# A minibinder against HypA

The target was HypA from Helicobacter, a hydrogenase maturation factor. Its site comprised the N-terminal helix, the end of a second helix and the C-terminal strand.

Target sequence: MHEFSIVASLIENCERIAKENNAESIFEIYLEIGRRSGVNAALLQRAFEEFKVGSMCDGAKLFIEDVEVEVFCEFCKKQSQVVEICYTKCPLCQNEGVKIVKGTEMLIKRLVME

Starting minibinder, 88 residues: NNPRSFFLSVNVFGNRARARRRAGEGSLSREMIEVLDMIDILRAAIRQAERLLRLRGYDDPKLREIYRDLKAELREYEQILAELRRQQ

This is the structural model for those sequences.
Amino acid sequence: MHEFSIVASLIENCERIAKENNAESIFEIYLEIGRRSGVNAALLQRAFEEFKVGSMCDGAKLFIEDVEVEVFCEFCKKQSQVVEICYTKCPLCQNEGVKIVKGTEMLIKRLVME
Amino acid sequence: NNPRSFFLSVNVFGNRARARRRAGEGSLSREMIEVLDMIDILRAAIRQAERLLRLRGYDDPKLREIYRDLKAELREYEQILAELRRQQ
């Protein structure tokens, strides 16, 4: 269910971007998904195959990359990946006071279109 | 065929921020904004499902089920929104 809503928004925004760039067909879509998004990539692929029919994405292939959460540590002044469930500690120095800077959004990273 | 690559960093829900700005003249809770965003997403999905039903005819039982489920989910979020407004 949630995956069909994501795919509908994905297709709508890809079509908008294509129209803004005077493209008529989308051939490849590169999607970055944060690991903590709770989204199943296989289900998203299946939803995409159903919903792309008749859109500008009709012939498109969807490439999904799961990315790790990254945080910035205010003590180390460095950005690092966090693979554990808890994102409150810096993986380098173990101090608290980190900010999440990557891996919590679903981003369209690349379109191949004509 | 000469397709071109376009390198981006666009949130899949890019237009959802617009809904938050319209509703966020200082009076809406975070919960209400999240519900409004989900309603917008569900409406877009319902439009796509309706388009596909028209294209394939109404004899696709899987697509019909998806459509019914999306509409039921939208009604649930509309009820949540109504409840949140009563609490404001």
């Amino acid at each position: 269910m949630h995956e069909f809503s994501i795919v509908a928004s994905l297709i709508e925004n890809c079509e908008r971007i294509a129209k803004e760039n005077n493209a008529e067909s989308i051939f490849e879509i590169y999607l970055e998904i944060g690991r903590r998004s709770g989204v199943n990539a296989a289900l998203l692929q299946r939803a995409f195959e159903e919903f792309k029919v008749g859109s500008m994405c009709d012939g498109a292939k969807l490439f999904i990359e799961d990315v790790e959460v990254e945080v910035f540590c205010e003590f180390c002044k460095k950005q690092s990946q966090v693979v554990e469930i808890c994102y409150t500690k810096c993986p380098l120095c173990q101090n608290e006071g980190v900010k999440i800077v990557k891996g919590t959004e679903m981003l369209i990273k690349r379109l191949v279109m004509e | 065929n000469n397709p071109r690559s376009f390198f981006l960093s666009v949130n899949v829900f890019g237009n959802r921020a617009r809904a938050r700005r319209r509703a966020g003249e200082g009076s809406l809770s975070r919960e209400m904004i999240e519900v409004l965003d989900m309603i917008d997403i569900l409406r877009a999905a319902i439009r796509q499902a309706e388009r596909l039903l028209r294209l394939r005819g109404y004899d696709d039982p899987k697509l019909r089920e998806i459509y019914r489920d999306l509409k039921a989910e939208l009604r649930e979020y509309e009820q949540i929104l109504a409840e949140l407004r009563r609490q404001q």

All structures and binding outcomes here were computed predictions, and none was measured experimentally.

Binder residues 3 to 13 ran along the target's C-terminal strand, pairing with it through backbone hydrogen bonds. The binder's second helix lay against target Ser5, Phe51 and Val53, and its third against target Met1 and Phe4. Each step was compared with the parent, the best design up to that point.

## The paired strand and neighbouring helices

Step 1, Asn1→Leu with Phe7→Met, was expected to leave affinity unchanged. Binder residue 1 still only grazed target Glu114, and methionine rested on target Arg110 as phenylalanine had.

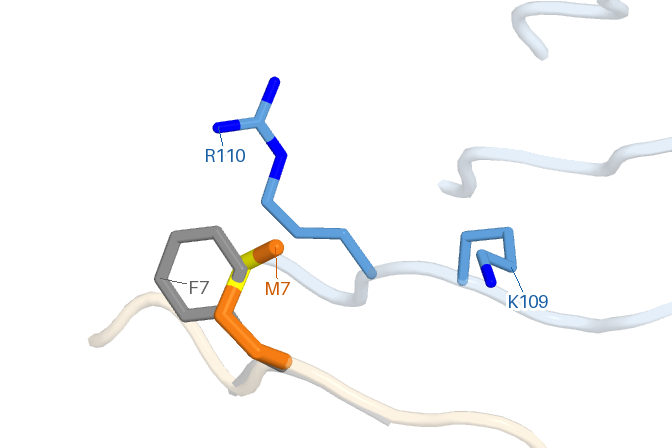
Phe7→Met near target Lys109 and Arg110, with the old side chain gray, the new one orange and target residues blue. Dashes in these pictures mark polar contacts in a single prediction; the text follows the consensus of the predictions, so the two can differ.

Step 2 combined Arg4→Lys and Ala49→Ser, with little effect on predicted affinity. Binder residue 4 bonded to target Met113 through its backbone, which lysine could also do. Residue 49 remained at the fringe of target Phe51.

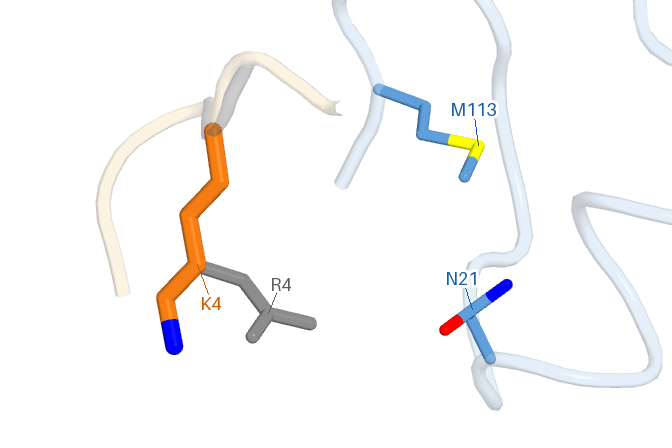
Arg4→Lys beside target Asn21 and Met113.

In step 3, Val10→Ala and Asn15→Ser left expected affinity about level. Alanine gave up packing on target Ile17 but kept the backbone bond to Ile108, while serine lost a faint contact with target Asn13 and Arg16. Binder Arg56 gained a hydrogen bond to the backbone of target Glu50.

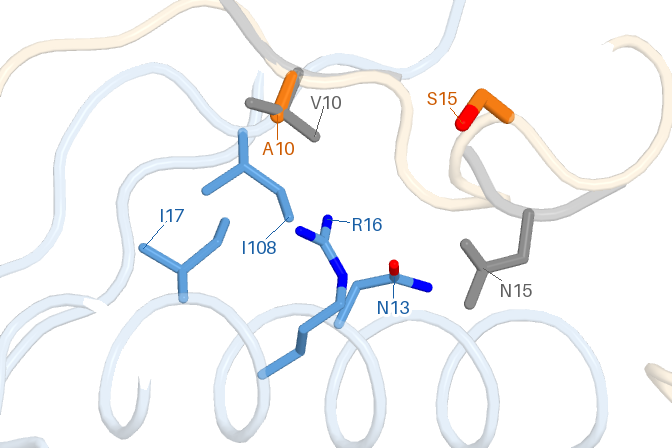
Val10→Ala and Asn15→Ser with target Asn13, Arg16, Ile17 and Ile108.

Step 4, Ala44→Leu, was expected to enhance affinity and gave a new parent. Alanine had made no lasting contact from the second helix, whereas leucine reached Ala8, Ser9 and Glu12 on the target's N-terminal helix. The longer nonpolar side chain probably filled an open space between the helices. Nearby, binder Arg51 replaced Gln48 in hydrogen bonding to the backbone of target Phe51.

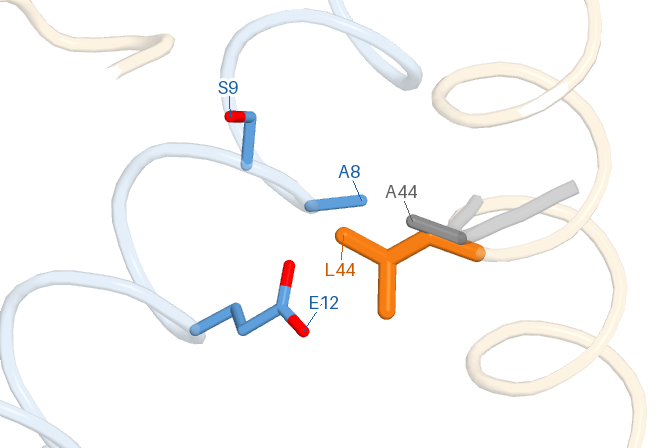
Ala44→Leu with target Ala8, Ser9 and Glu12.

Ser5→Asp, in step 5, made no appreciable difference to predicted affinity. A hydrogen bond from the binder strand to target Arg110 became a salt bridge, whose benefit may have been offset by the cost of drawing water away from the charges.

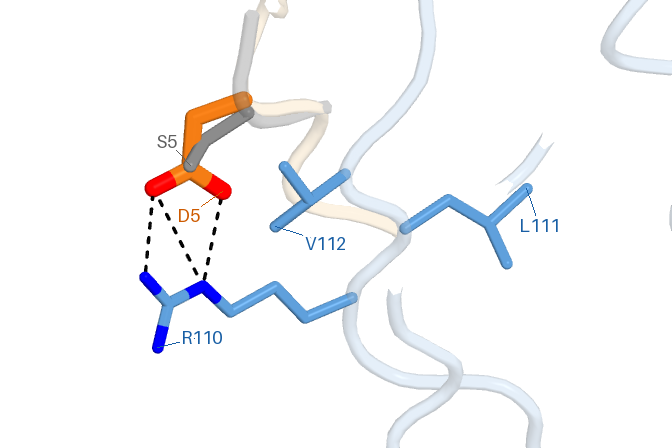
Ser5→Asp beside target Arg110, Leu111 and Val112.

Step 6 introduced Phe7→Tyr, and expected affinity held steady. Tyrosine lay on target Arg110, as phenylalanine and methionine had, suggesting that several bulky side chains could serve there.

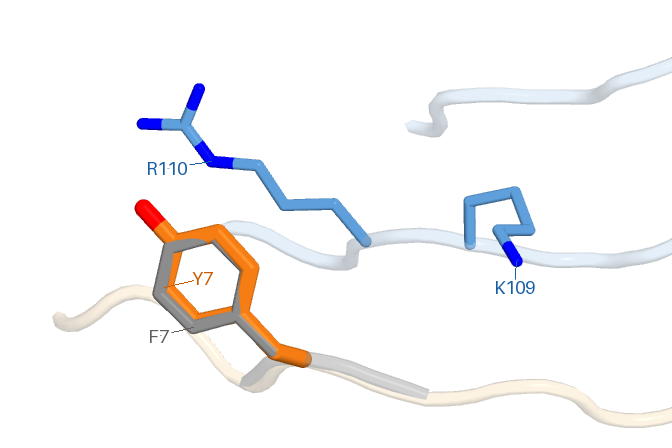
Phe7→Tyr beside target Lys109 and Arg110.

## The helical face and the N-terminal loop

Step 7, Ala45→Leu with Leu55→Gln, was expected to reduce affinity greatly. In the parent's second helix, Ala45 sat against target Ser5, and Leu55 only brushed target Val53 and Gly54. The variant could not be placed reliably on the target, so its contacts were unknown.

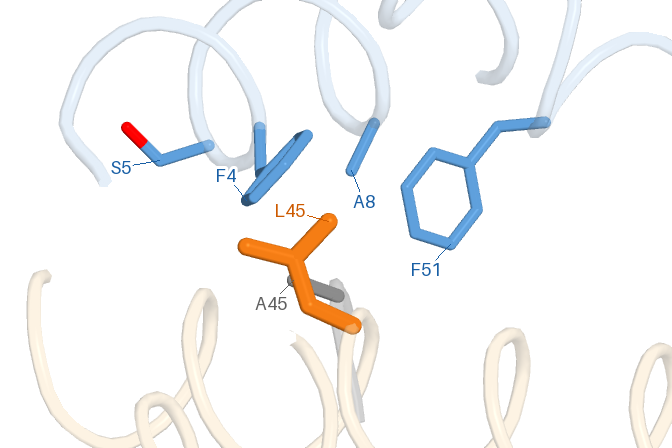
Ala45→Leu with target Phe4, Ser5, Ala8 and Phe51.

Step 8 paired Pro3→Arg with Ala45→Leu and was also expected to reduce affinity sharply. Loop residue Pro3 had rested on target Phe27 and Glu114, but the new complex was too uncertain to interpret. Ala45→Leu, shared by both steps, was the likely cause, perhaps because leucine crowded a tight junction between helices. It was never tested alone, however.

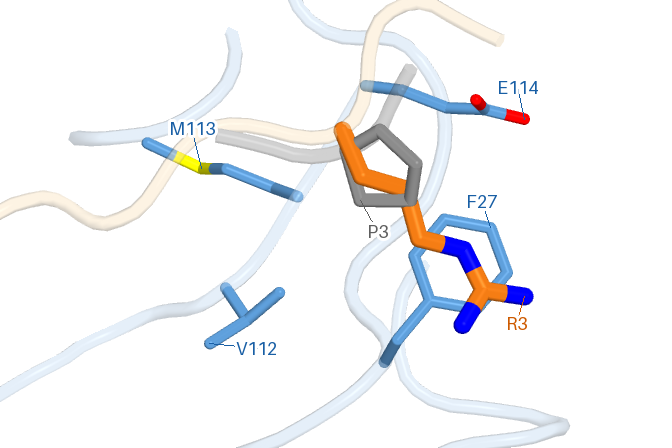
Pro3→Arg with target Phe27, Val112, Met113 and Glu114.

In step 9, Arg51→Gly and Glu73→Arg were expected to reduce affinity. Glycine lost the hydrogen bonds to the backbone of target Phe51 and Val53, and residue 73, in the third helix, lost its hydrogen bond and packing with target His2. Glycine might have loosened the second helix, or the charge reversal might have suited the target's N-terminus poorly; the effects could not be separated.

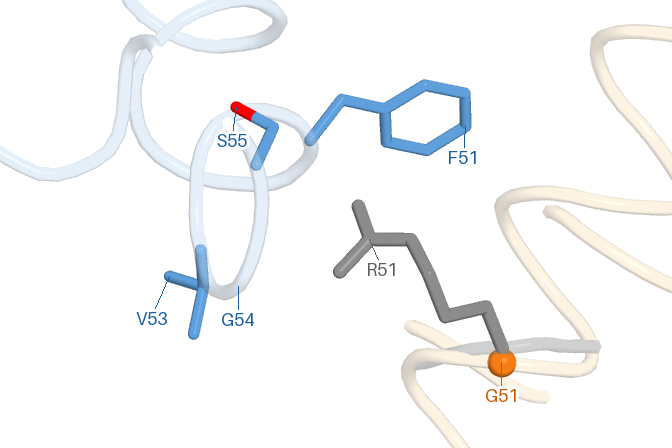
Arg51→Gly near target Phe51, Val53 and Gly54.

Step 10, Pro3→Val with Glu73→Thr, left predicted affinity near the parent's. Valine preserved the packing on target Phe27 and Glu114. Threonine made no persistent contact, so the link to target His2 appeared dispensable.

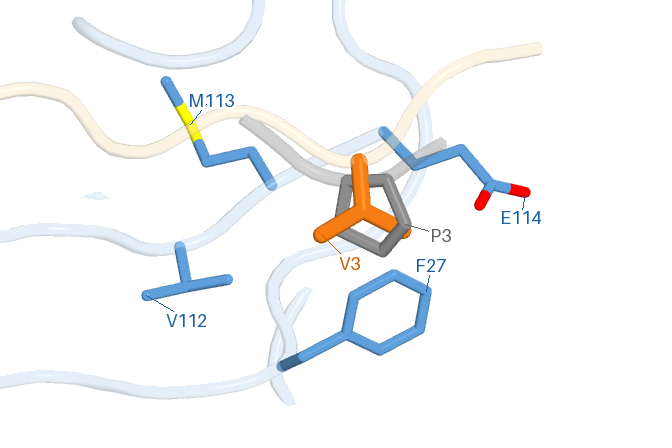
Pro3→Val near target Phe27 and Glu114.

Arg51→Gln and Ile66→Val followed in step 11, with no real change in expected affinity. Valine still met target Phe4 from the third helix, while glutamine lost arginine's bonds to the target backbone. Losing those bonds therefore seemed insufficient to explain step 9.

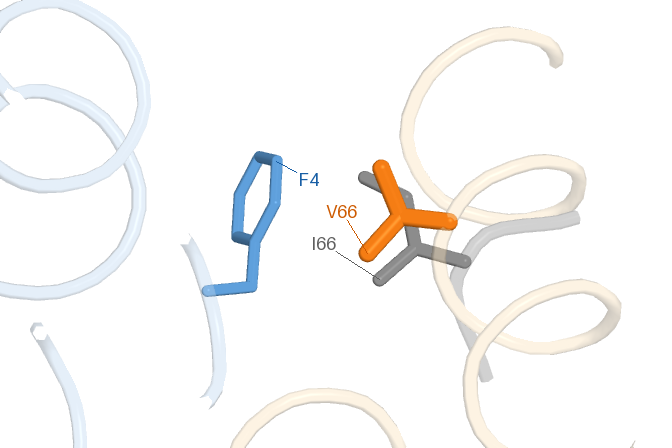
Ile66→Val beside target Phe4.

## The strand and its flanking loops

Step 12, Asn2→Ser with Arg4→His, was neutral for predicted affinity. Residue 2 stayed marginal to target Glu114, and histidine kept the backbone bond to target Met113, again suggesting that the side chain at binder position 4 mattered little.

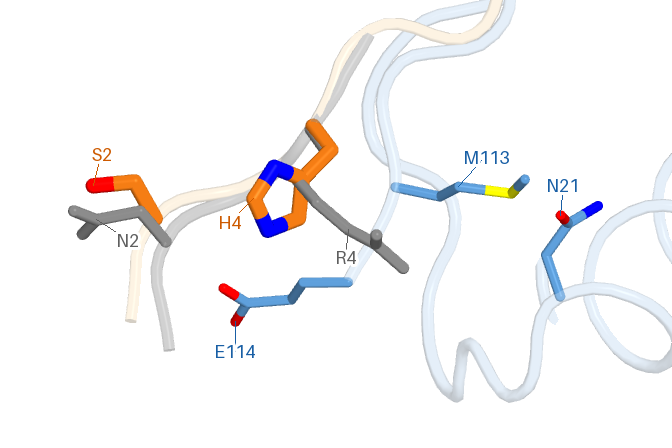
Arg4→His and Asn2→Ser with target Asn21, Met113 and Glu114.

In step 13, Ser5→Val and Phe6→Val were expected to leave affinity much as it was. Val5 traded a hydrogen bond for packing on target Arg110. Val6 no longer reached target Asn21, but retained the contact with Met113 and the backbone bond to Leu111. Binder Pro3 and Val10 also lost packing, so the preserved strand pairing may have mattered more.

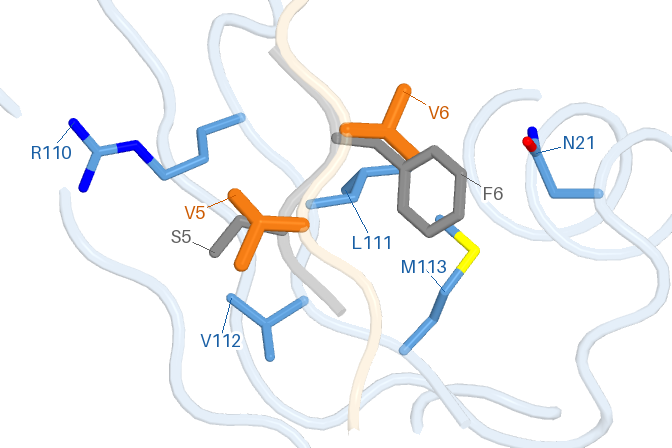
Phe6→Val and Ser5→Val with target Asn21, Arg110, Leu111 and Met113.

Step 14 brought Asn15→Phe and Arg16→Gln, and predicted affinity scarcely moved. Neither new side chain settled on the target. The salt bridge from binder Arg16, in the first helix, to target Glu12 disappeared without evident cost.

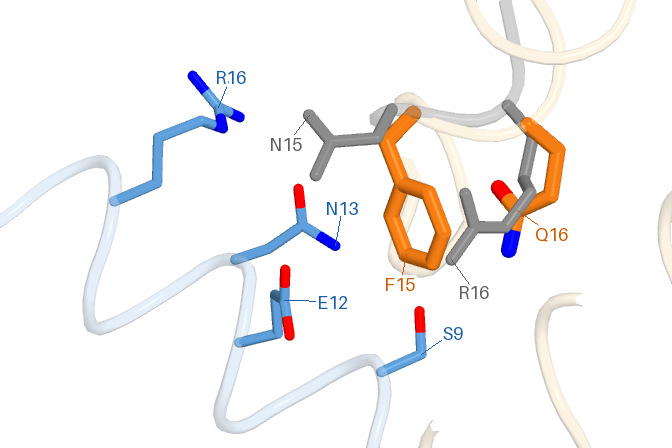
Asn15→Phe and Arg16→Gln near target Ser9, Glu12, Asn13 and Arg16.

Step 15, Phe13→Leu with Met38→Ala, was expected to enhance affinity, and both substitutions joined Leu44 in the parent. Phenylalanine had packed against target Met1, Ile6, Ser9 and Met106, whereas leucine only skimmed Ile6 and Ser9. Residue 38 had no stable contact in either form. Elsewhere, binder Val12 gained packing on target Ile108, and binder Ile41 on target Ser9. Smaller side chains may have let their neighbours settle closer, but the contacts did not clearly explain the gain or assign it to either substitution.

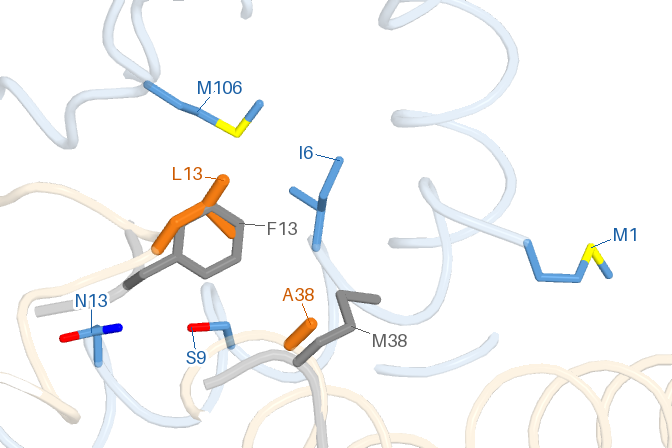
Phe13→Leu and Met38→Ala with target Met1, Ile6, Ser9 and Met106.

## Around the target's N-terminus

Glu73→Phe, in step 16, was expected to reduce affinity. Glutamate lay against target Met1 in this parent, and phenylalanine lay against His2 instead. A large nonpolar ring may have been a poor match for the polar end of the target chain.

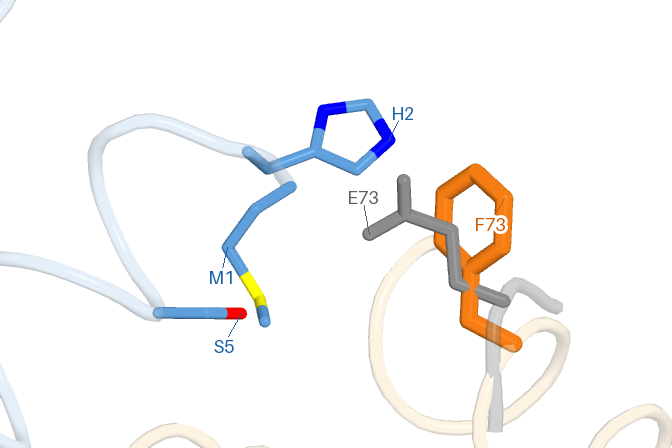
Glu73→Phe with target Met1, His2 and Ser5.

Step 17 combined Leu42→Ile and Glu73→Ala and was likewise expected to reduce affinity. Residue 42 kept only a glancing contact with target Ser5, while alanine lost the packing on target Met1. Since threonine had been tolerated in an earlier parent without a contact, polarity at binder position 73 may have mattered more than packing. The β-branched isoleucine could also have disturbed its helix.

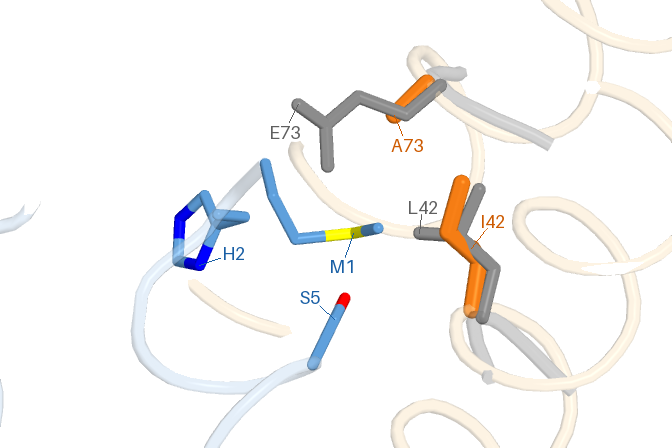
Glu73→Ala and Leu42→Ile with target Met1, His2 and Ser5.

## The central loop and the helical rim

Step 18, Val12→Ile, left expected affinity essentially unchanged. Isoleucine stayed against target Leu10, Met106 and Ile108 and kept the backbone bonds to Ser9 and Met106, while the bond to Asn13 gave way to packing. This hydrophobic patch seemed to accept the extra carbon without benefit.

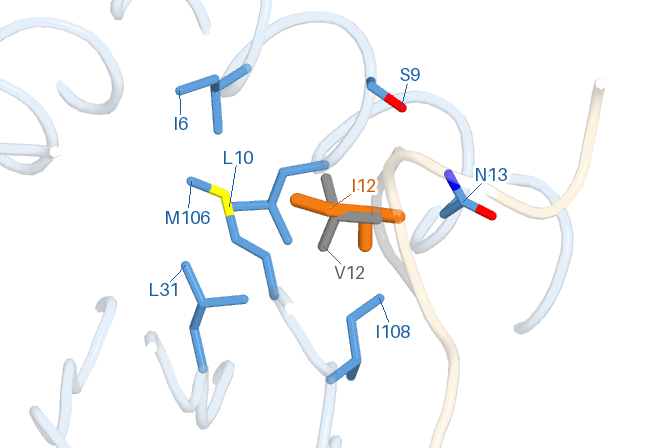
Val12→Ile among target Ser9, Leu10, Asn13, Met106 and Ile108.

In step 19, Arg16→Pro and Arg51→Lys were expected to enhance affinity, and both were kept. Binder Arg16 had no lasting contact in this parent, whereas proline packed against the target's own Arg16. Lysine bonded to the backbone of target Gly54 rather than Phe51 and Val53. In the binder loop, Val12 and Leu13 gained packing on target Leu107 and Met106 respectively, and Gly14 gained a backbone hydrogen bond to target Asn13. Proline may have steadied the turn into the first helix, although neither substitution was isolated.

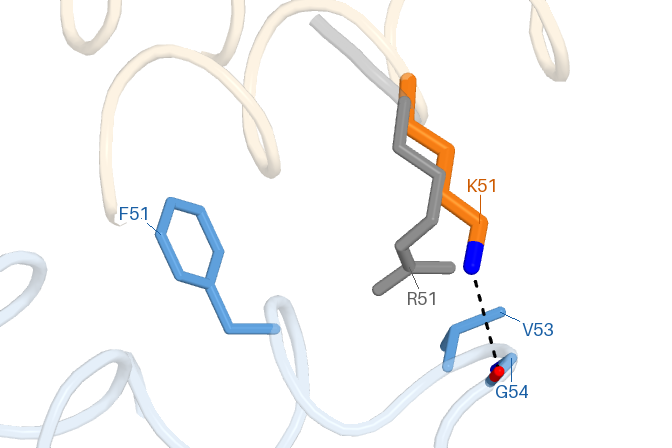
Arg51→Lys near target Phe51, Val53 and Gly54.

## The whole interface

The best design carried Phe13→Leu, Arg16→Pro, Met38→Ala, Ala44→Leu and Arg51→Lys. Together they were expected to enhance affinity greatly over the start, and the interface was modelled with confidence.

Final sequence: NNPRSFFLSVNVLGNPARARRRAGEGSLSREMIEVLDAIDILRLAIRQAEKLLRLRGYDDPKLREIYRDLKAELREYEQILAELRRQQ

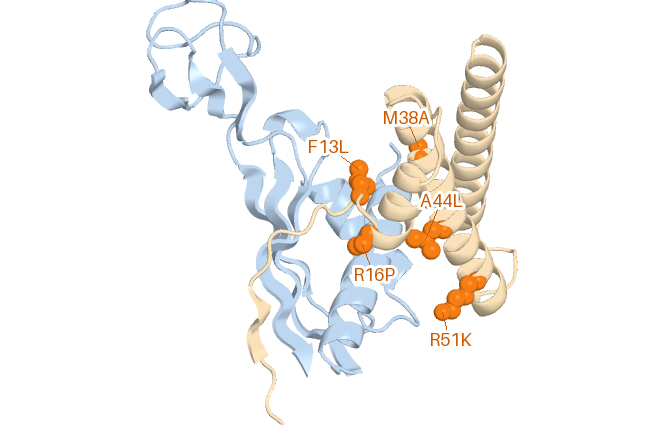
The final complex, with the target pale blue, the binder pale orange and side chains that differ from the start as orange spheres.

The predictions favored a binder that paired with HypA's C-terminal strand through the backbones of binder residues 4, 6, 8, 10 and 12. Aliphatic side chains at 8, 10 and 12 covered a patch including target Leu10, Ile17, Met106 and Ile108. Binder positions 1 to 7 tolerated varied side chains, and an added salt bridge there brought no advantage.

On the binder's helices, the clearest preference was for leucine over alanine at 44, facing the target's N-terminal helix, with a small residue probably needed at 45. Nonpolar residues at 41, 52, 66 and 70 completed that face. Leucine at 13 with alanine at 38, and proline at 16 with lysine at 51, were favored as pairs, while glutamate or threonine suited 73. The predictions argued against phenylalanine at 73 and, less certainly because the substitutions came in pairs, against bulk at 45, glycine at 51, and arginine or alanine at 73.